# Fitting a minibinder to a nuclear transport factor 2 family protein

How do you grip a surface that mixes oily side chains, exposed backbone and charged groups? Burying the first is rewarding, but polar atoms that lose their water need new partners. That was the problem posed by our target, a nuclear transport factor 2 family protein from Actinomycetes.

The target sequence: MSTSTVPAIQRWHDLVQSPDTEALRDLLDDDVVFRSPAMYAPKHGKDQAETFLWAALQVLAPTLRYHQEWLDGDSAVLLFTADVNGLEVSGVDIVRWNSADRFTEFTVMIRPLKGLESVVGAIGAQLEAVQ

The starting binder, 89 residues long: SLSKEVQKAMKQMIKLMKEIYDNSDSDPDEDVIEKFKEILKKQLKKIKDEKDKDDLYDIYYILFVYFKNKFEERAKKKKKKKKKKKKKN

The predicted pose of the binder on its target:
């Protein structure tokens, strides 16, 4: 069970343990920028960021484990591992929050390539399922 | 959420890619890749907004990887069945 002294990060850890769409929306600033390791274009605003972050959370949360946190003012790097369809991944969440403890930036980077492809494919499955 | 134009294009791409997957053998080939590219090209022609085009490219890539993985998994199962059959015979 992951913990943090930063309120926004602790809320993210709680969300990973017990995913909830309203909690996710409340954690994101209206003007948040989300950057996926699978997408070229940054996603601007709470609605777009939630769509892709929720899909990523469904894919990653079951096996997601955080190992280390580096803090610098209102930003952090969070090191994680996960296992998606039998392929282990490791990566980082690069986050920034505001004075209301809401995320204004959320960037995800993942290695290795085959593991990233497993994550991307599972996100694709989520997108197909909601059609 | 994604724009209505992008959502419409995404829905159409999923439908057409799934039809190609369902009607193909287990191994992906150049014909399948070409058909996927044509689907993207047709949907992009309907999109005028540059931000929407960027979103559609991202969605296409995600779906491409998803179906590529499905083709690979189907081919893997086919090879397993062949090995089992040869071993029993």
């Amino acid at each position: 069970m992951s913990t943090s002294t930063v309120p926004a990060i602790q809320r993210w850890h709680d969300l990973v343990q017990s995913p909830d769409t309203e909690a996710l929306r409340d954690l994101l600033d209206d003007d948040v920028v989300f950057r996926s390791p699978a997408m070229y274009a940054p996603k601007h605003g709470k609605d777009q960021a939630e769509t892709f972050l929720w899909a990523a959370l469904q894919v990653l949360a079951p096996t997601l484990r955080y190992h280390q946190e580096w803090l610098d003012g209102d930003s952090a790097v969070l090191l994680f591992t996960a296992d998606v369809n039998g392929l282990e991944v490791s990566g980082v969440d690069i986050v920034r929050w505001n004075s209301a403890d809401r995320f204004t930036e959320f960037t995800v980077m993942i290695r290795p390539l085959k593991g990233l492809e497993s994550v991307v494919g599972a996100i694709g499955a989520q997108l197909e399922a909601v059609q | 959420s994604l724009s209505k134009e992008v959502q419409k294009a995404m829905k159409q791409m999923i439908k057409l890619m799934k039809e190609i997957y369902d009607n193909s053998d287990s191994d992906p080939d150049e014909d399948v890749i070409e058909k996927f590219k044509e689907i993207l090209k047709k949907q992009l022609k309907k999109i005028k907004d540059e931000k929407d085009k960027d979103d559609l490219y991202d969605i296409y890539y995600i779906l491409f990887v998803y179906f590529k993985n499905k083709f690979e998994e189907r081919a893997k199962k086919k090879k397993k069945k062949k090995k089992k059959k040869k071993k029993k015979n």

All structures and binding outcomes here were computed predictions, and none was measured. Each step altered the current lead, the best design up to that point.

## The binder's third helix and its neighbours

We began with Asp54Arg and Tyr66Phe. The binder's Asp54 had grazed target Ala41, while Tyr66 lay across target Gly121, Gly124, Ala125 and Glu128, hydrogen bonding to the glutamate. This variant was predicted to bind more weakly than the current lead. Arg54 reached target Tyr40, and Phe66 kept the packing but lost the hydrogen bond. The missing hydroxyl was a plausible cause, though not an isolated one.

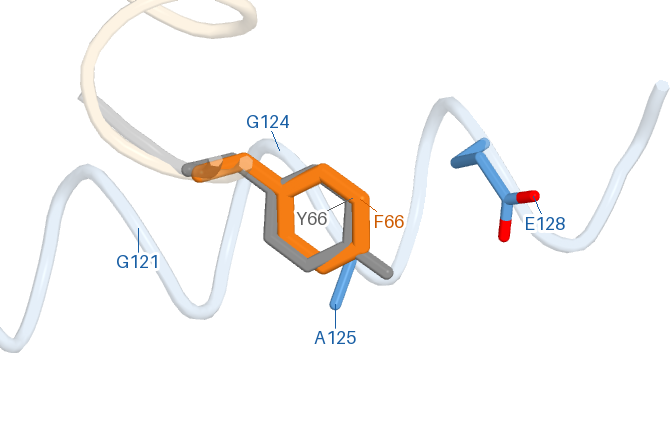
Tyr66Phe beside target Gly121, Gly124, Ala125 and Glu128, with the old side chain gray, the new one orange and the target blue. Each close-up shows one of several predicted models, with close polar atoms joined by dashes; only those that persist from model to model count as bonds in the text.

Next, Tyr66Phe came with Ile14Phe, in the first helix, where isoleucine had rested against target Glu128 and Gln131. The modelled complex appeared far less stable than the lead. It could not be placed reliably, so there were no contacts to interpret. The steeper fall hinted that position 14 suited a bulky ring poorly.

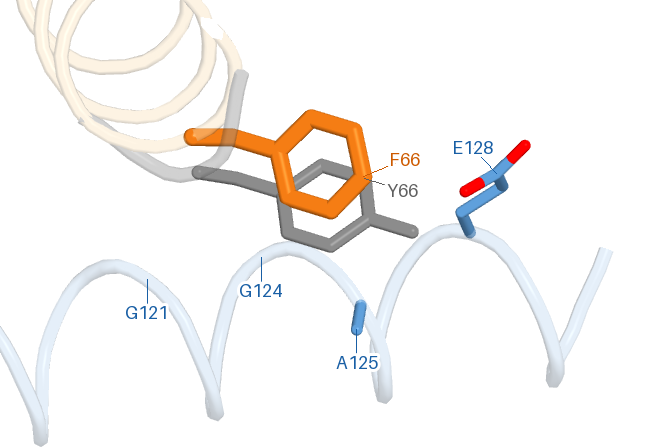
Tyr66Phe with target Gly121, Gly124, Ala125 and Glu128.

Tyr57Thr replaced a ring that had no lasting contact with the target. Carrying it, the binder was probably stronger, by prediction, and became the current lead. Thr57 made no steady contact either, but binder Asp54 now packed against target Ala41. Any benefit was presumably indirect.

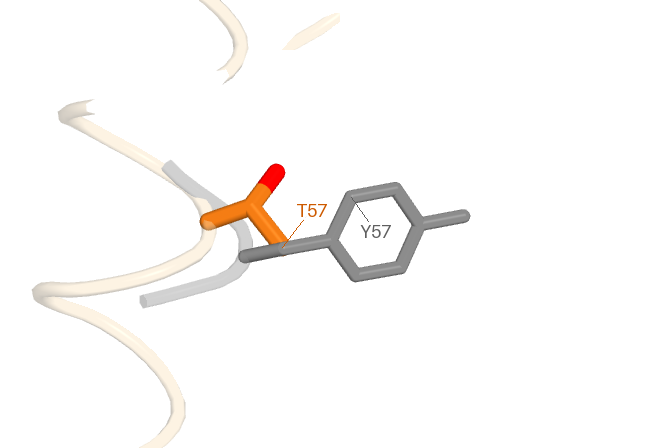
Tyr57Thr, with no target residue near enough to draw.

Then came Tyr66His and Asn69Gln. Tyr66 had covered the target's glycine-rich helix face, and Asn69 had hydrogen bonded to the backbone of target Glu117. The variant was a stronger predicted binder, and both changes were kept. His66 still covered Gly121, Gly124 and Ala125 and bonded to Glu128, while Gln69 preserved the backbone bond. Binder Val65 and Lys68 lost touch with Glu117. A compact polar ring may suit this flat patch, but the credit belonged to the pair.

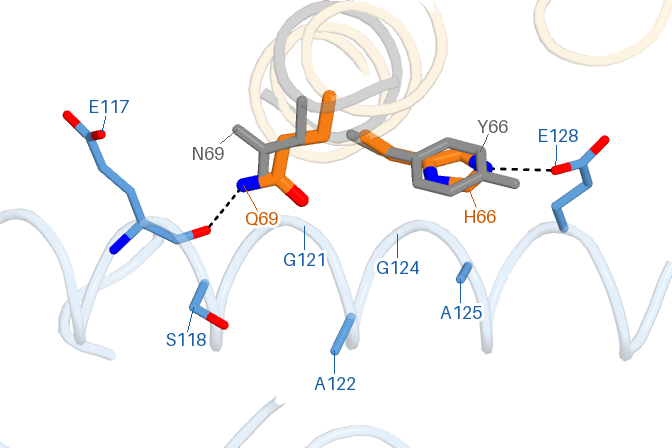
Tyr66His and Asn69Gln along the target helix from Glu117 to Glu128.

## The edges and centre of the contact

The following step combined Lys11Arg, Lys51Ala and Val65Ala. Those binder residues had, respectively, packed against target Gln131, brushed His44 and leaned on Val120. The predicted complex appeared less stable than the lead. Arg11 only skimmed Gln131, Ala51 held nothing, and Ala65 still met Val120. Binder Asp55 also lost a hydrogen bond to target Gln48, and Ile59 came off target Phe52. Several small losses may have added up.

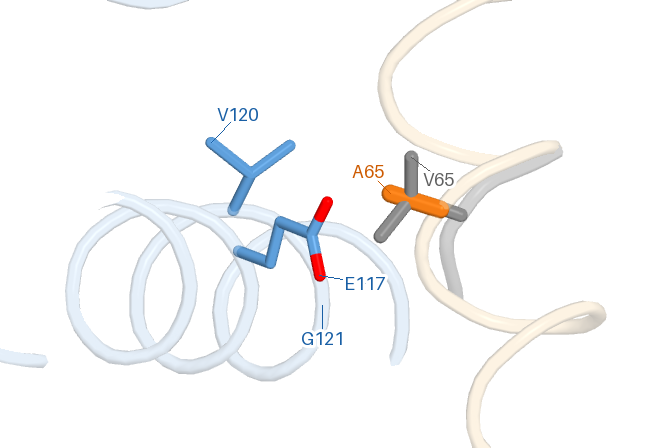
Val65Ala near target Glu117, Val120 and Gly121.

Leu2Met and Ile14Asn altered two hydrophobic contacts: Leu2 on target Thr51 and Phe52, and Ile14 on target Glu128 and Gln131. With both, the binder was expected to be far weaker. Met2 found no steady partner, whereas Asn14 hydrogen bonded to Gln131 and the Glu128 backbone. Such bonds, which compete with water, probably could not repay the lost hydrophobic burial.

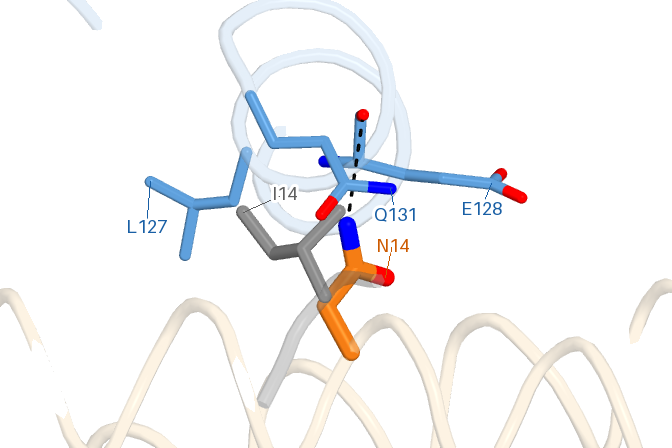
Ile14Asn beside target Leu127, Glu128 and Gln131.

Ile59Phe and Ile62Pro lay at the centre, where Ile59 touched target Phe52 and Ile62 sat among target Ala38, Met39, Val120 and Ile123. This variant came out as a weaker predicted binder. Phe59 extended to target Thr51 and Leu127, but Pro62 gave up Ala38 and Met39. Binder Leu2 left Phe52, and Asp58 lost its bonds to the target backbone. Proline lacks the amide hydrogen a helix needs, so distortion was a reasonable suspicion.

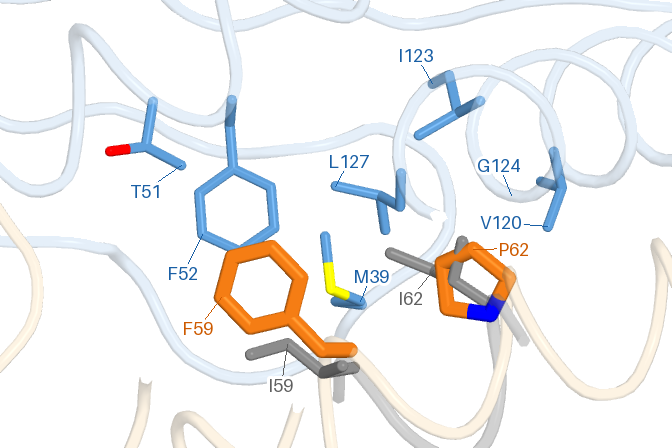
Ile62Pro and Ile59Phe among target residues including Met39, Phe52, Val120, Ile123 and Leu127.

## Around the target's loop and flanking helices

We turned to Asp58Glu and Val65Ser. Asp58 had packed on target Met39, hydrogen bonded to the Tyr40 and Ala41 backbone and paired with Lys43; Val65 had touched target Val120. The computed complex appeared far less stable than the lead. Glu58 kept all but the Tyr40 bond, Ser65 stayed against Val120, and binder Leu2 slipped off target Phe52. The longer acid may have fitted the loop poorly, or serine may have been too polar for its neighbour.

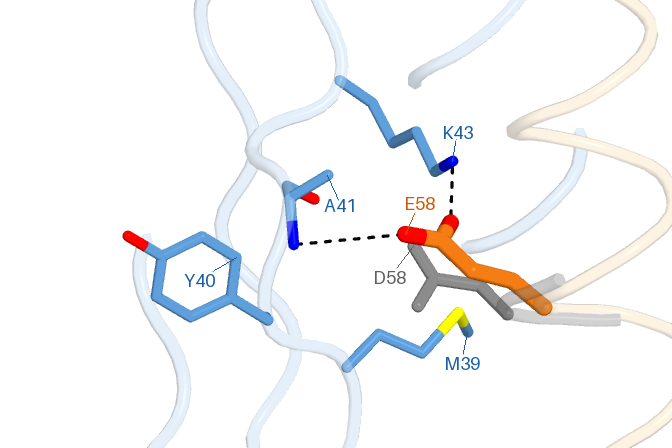
Asp58Glu against target Met39, Tyr40, Ala41 and Lys43.

Lys51Glu reversed the charge of a binder residue that had only brushed target His44. Carrying it, the binder was probably no different in predicted strength, and the lead stood. Glu51 packed against target Gln48 instead, suggesting that charge mattered little at this rim position.

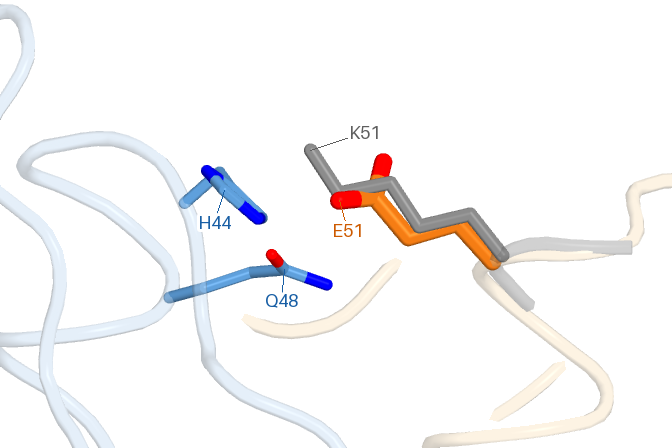
Lys51Glu near target His44 and Gln48.

Ser1Asn was paired with His66Lys. Ser1 had grazed target Asp47 and Thr51, while His66 covered the glycine-rich patch and bonded to target Glu128. The variant was predicted to be a far weaker binder. Asn1 made a backbone-to-backbone hydrogen bond with Asp47, and Lys66 formed a salt bridge with Glu128 but left Gly121. A flexible chain was likely a poor substitute for a flat ring, even with a matching charge.

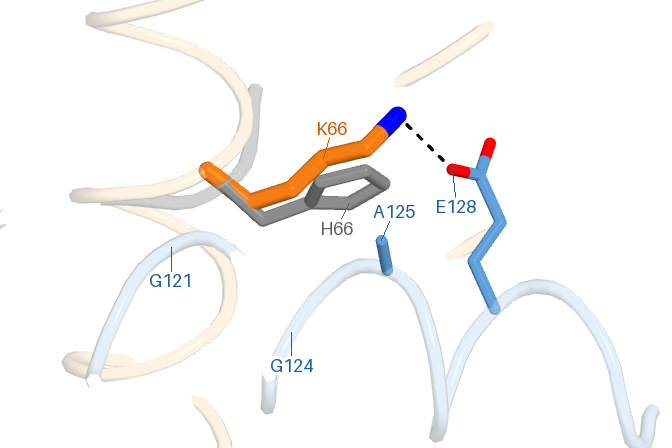
His66Lys over target Gly121, Gly124, Ala125 and Glu128.

Lys51Ser and Asp58Trp removed the light touch on target His44 and the acid that had gripped the target loop. The modelled complex appeared as stable as the lead, which stayed in place. Ser51 hydrogen bonded to target Gln48. Trp58 lost the polar bonds but packed against target Phe34, Ser36, Met39, Lys43 and Phe52. Binder Tyr61 gained contact with Met39 and Val120, while Ile62 left Met39. Added burial may have offset the lost bonds.

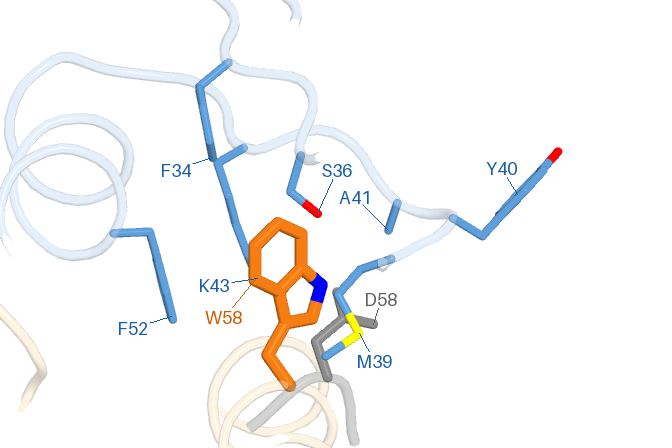
Asp58Trp among target residues including Phe34, Ser36, Met39, Lys43 and Phe52.

The next step joined Lys51Glu, Asp55Leu and Lys82Gly. Lys51 had skimmed target His44, Asp55 had a salt bridge to target Lys43 and a hydrogen bond to Gln48, and Lys82 had no steady partner. This binder was predicted to be stronger, and all three changes entered the lead. Leu55 packed against Lys43, Gln48 and Phe52, Glu51 made only glancing contacts, and Gly82 made none. Since Lys51Glu alone had been neutral, leucine's hydrophobic packing was the likeliest explanation, although it was never tested singly.

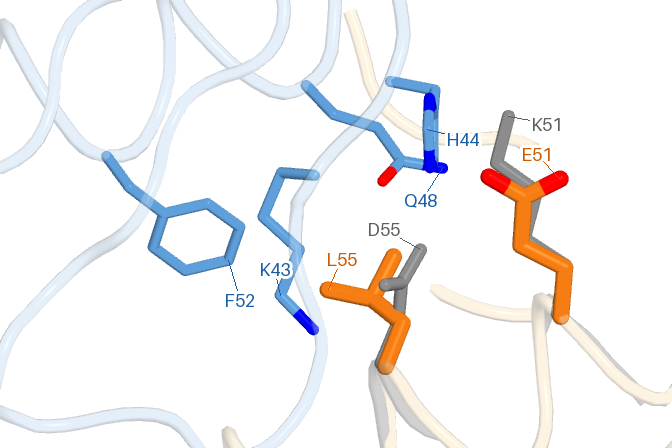
Asp55Leu and Lys51Glu with target Lys43, His44, Gln48 and Phe52.

Ile14Thr and Gln69Glu followed. Ile14 had rested on target Glu128 and Gln131, and Gln69 had bonded to the target's Glu117 backbone. The variant was a weaker binder in the prediction. Thr14 kept both neighbours, and binder Met10 reached Gln131, but Glu69 merely brushed Glu117, Ser118 and Gly121. A carboxylate cannot donate a hydrogen bond as an amide can, and Glu117 may have repelled it; threonine also offered less hydrophobic surface.

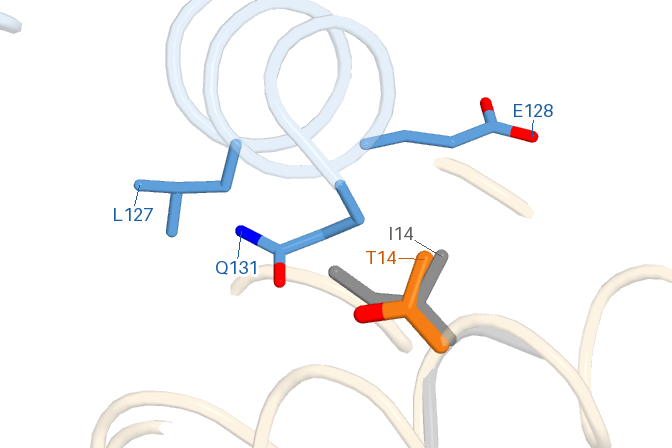
Ile14Thr beside target Leu127, Glu128 and Gln131.

## The binder's outer surface

Asp27Ala, in a loop, and Glu50Pro, in the third helix, replaced binder residues with no stable hold on the target. The computed complex appeared about as stable as the lead, and neither change was kept. The new residues also stayed clear, which probably explained the indifference.

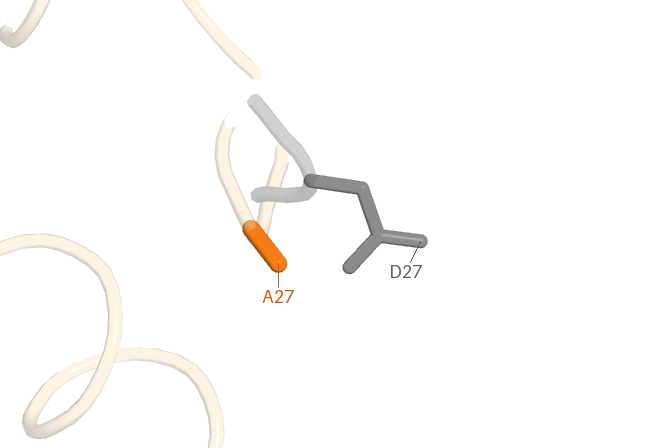
Asp27Ala, with no target residue within drawing range.

Asp31Lys flipped a charge in the binder's second helix, again away from the contact. The binder was expected to hold about as well as before, so the lead remained. Lys31 found no partner, and its charge was presumably too remote to matter.

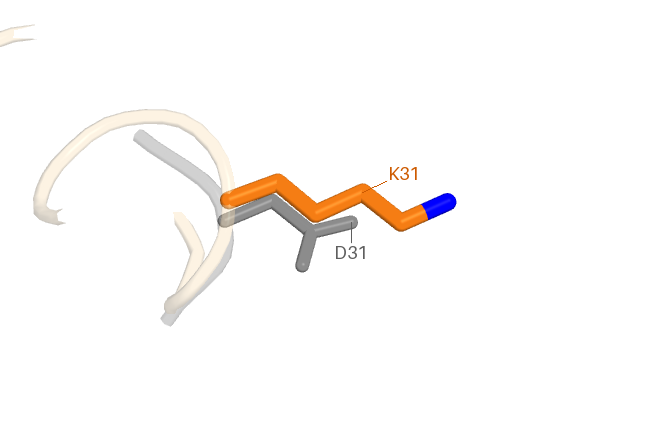
Asp31Lys, with no target residue close enough to show.

Lys78Ser and Lys86Leu altered the binder's lysine-rich tail, where neither residue had engaged the target. The variant was no different in predicted binding and was set aside. Neither replacement made steady contact, so the added leucine apparently had nothing to bury itself against.

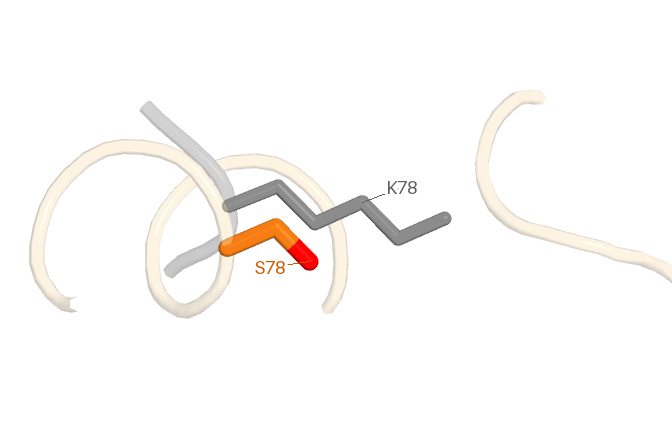
Lys78Ser, with no target residue nearby to draw.

Ser3Pro and Tyr61Asn likewise replaced binder residues without persistent target contacts. The predicted complex appeared more stable than the lead, and both changes were kept. Pro3 grazed target Gln48, Asn61 made no steady contact, and binder Ser1 lost a backbone hydrogen bond to target Asp47. Proline might have stiffened the loop beside Leu2, but the contacts did not explain the gain.

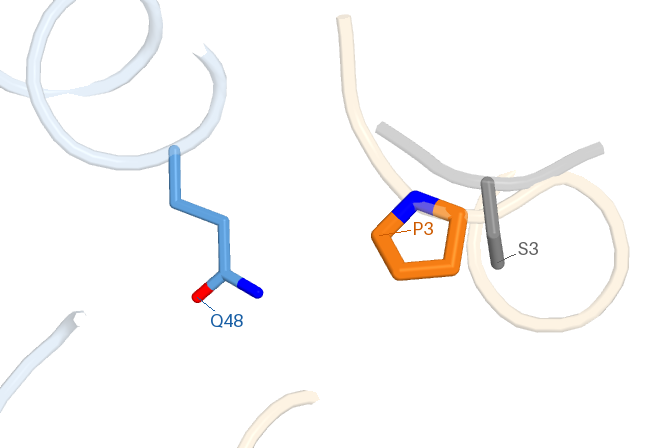
Ser3Pro next to target Gln48.

## What this target asks of a binder

That last design was the best overall, with a confidently modelled interface and far better predicted binding than the start. It carried Ser3Pro, Lys51Glu, Asp55Leu, Tyr57Thr, Tyr61Asn, Tyr66His, Asn69Gln and Lys82Gly.

The final sequence: SLPKEVQKAMKQMIKLMKEIYDNSDSDPDEDVIEKFKEILKKQLKKIKDEEDKDLLTDIYNILFVHFKQKFEERAKKKKKKGKKKKKKN

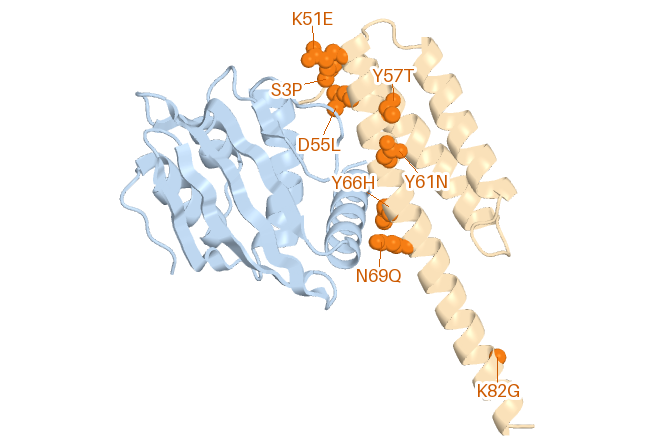
The final complex, with the target pale blue, the binder pale orange and side chains differing from the start as orange spheres.

The predictions favored aliphatic side chains on the target's hydrophobic surfaces: binder Leu2, Leu55 and Ile59 around target Phe52, Ile62 between Met39 and the helix bearing Val120, and Val65 on Val120 itself. They also favored isoleucine at binder position 14, against target Glu128 and Gln131, where binder Lys18 and Lys11 lent support in the final model.

Among the polar contacts, they favored aspartate at binder position 58 for the target's Tyr40 and Ala41 backbone and Lys43, although a tryptophan variant held level. Position 66 did best with a ring able to cover the target's glycines and hydrogen bond to Glu128, and position 69 with an amide for the Glu117 backbone.

Designs fared worse with proline at binder position 62, glutamate at 58 or 69, alanine or serine at 65, phenylalanine or lysine at 66, or any tested replacement of Leu2 or Ile14. Each came with other changes, so these are cautions rather than separate verdicts. Above all, the predictions favored keeping close, well-matched packing, and a new hydrogen bond or salt bridge did not reliably make up for losing it.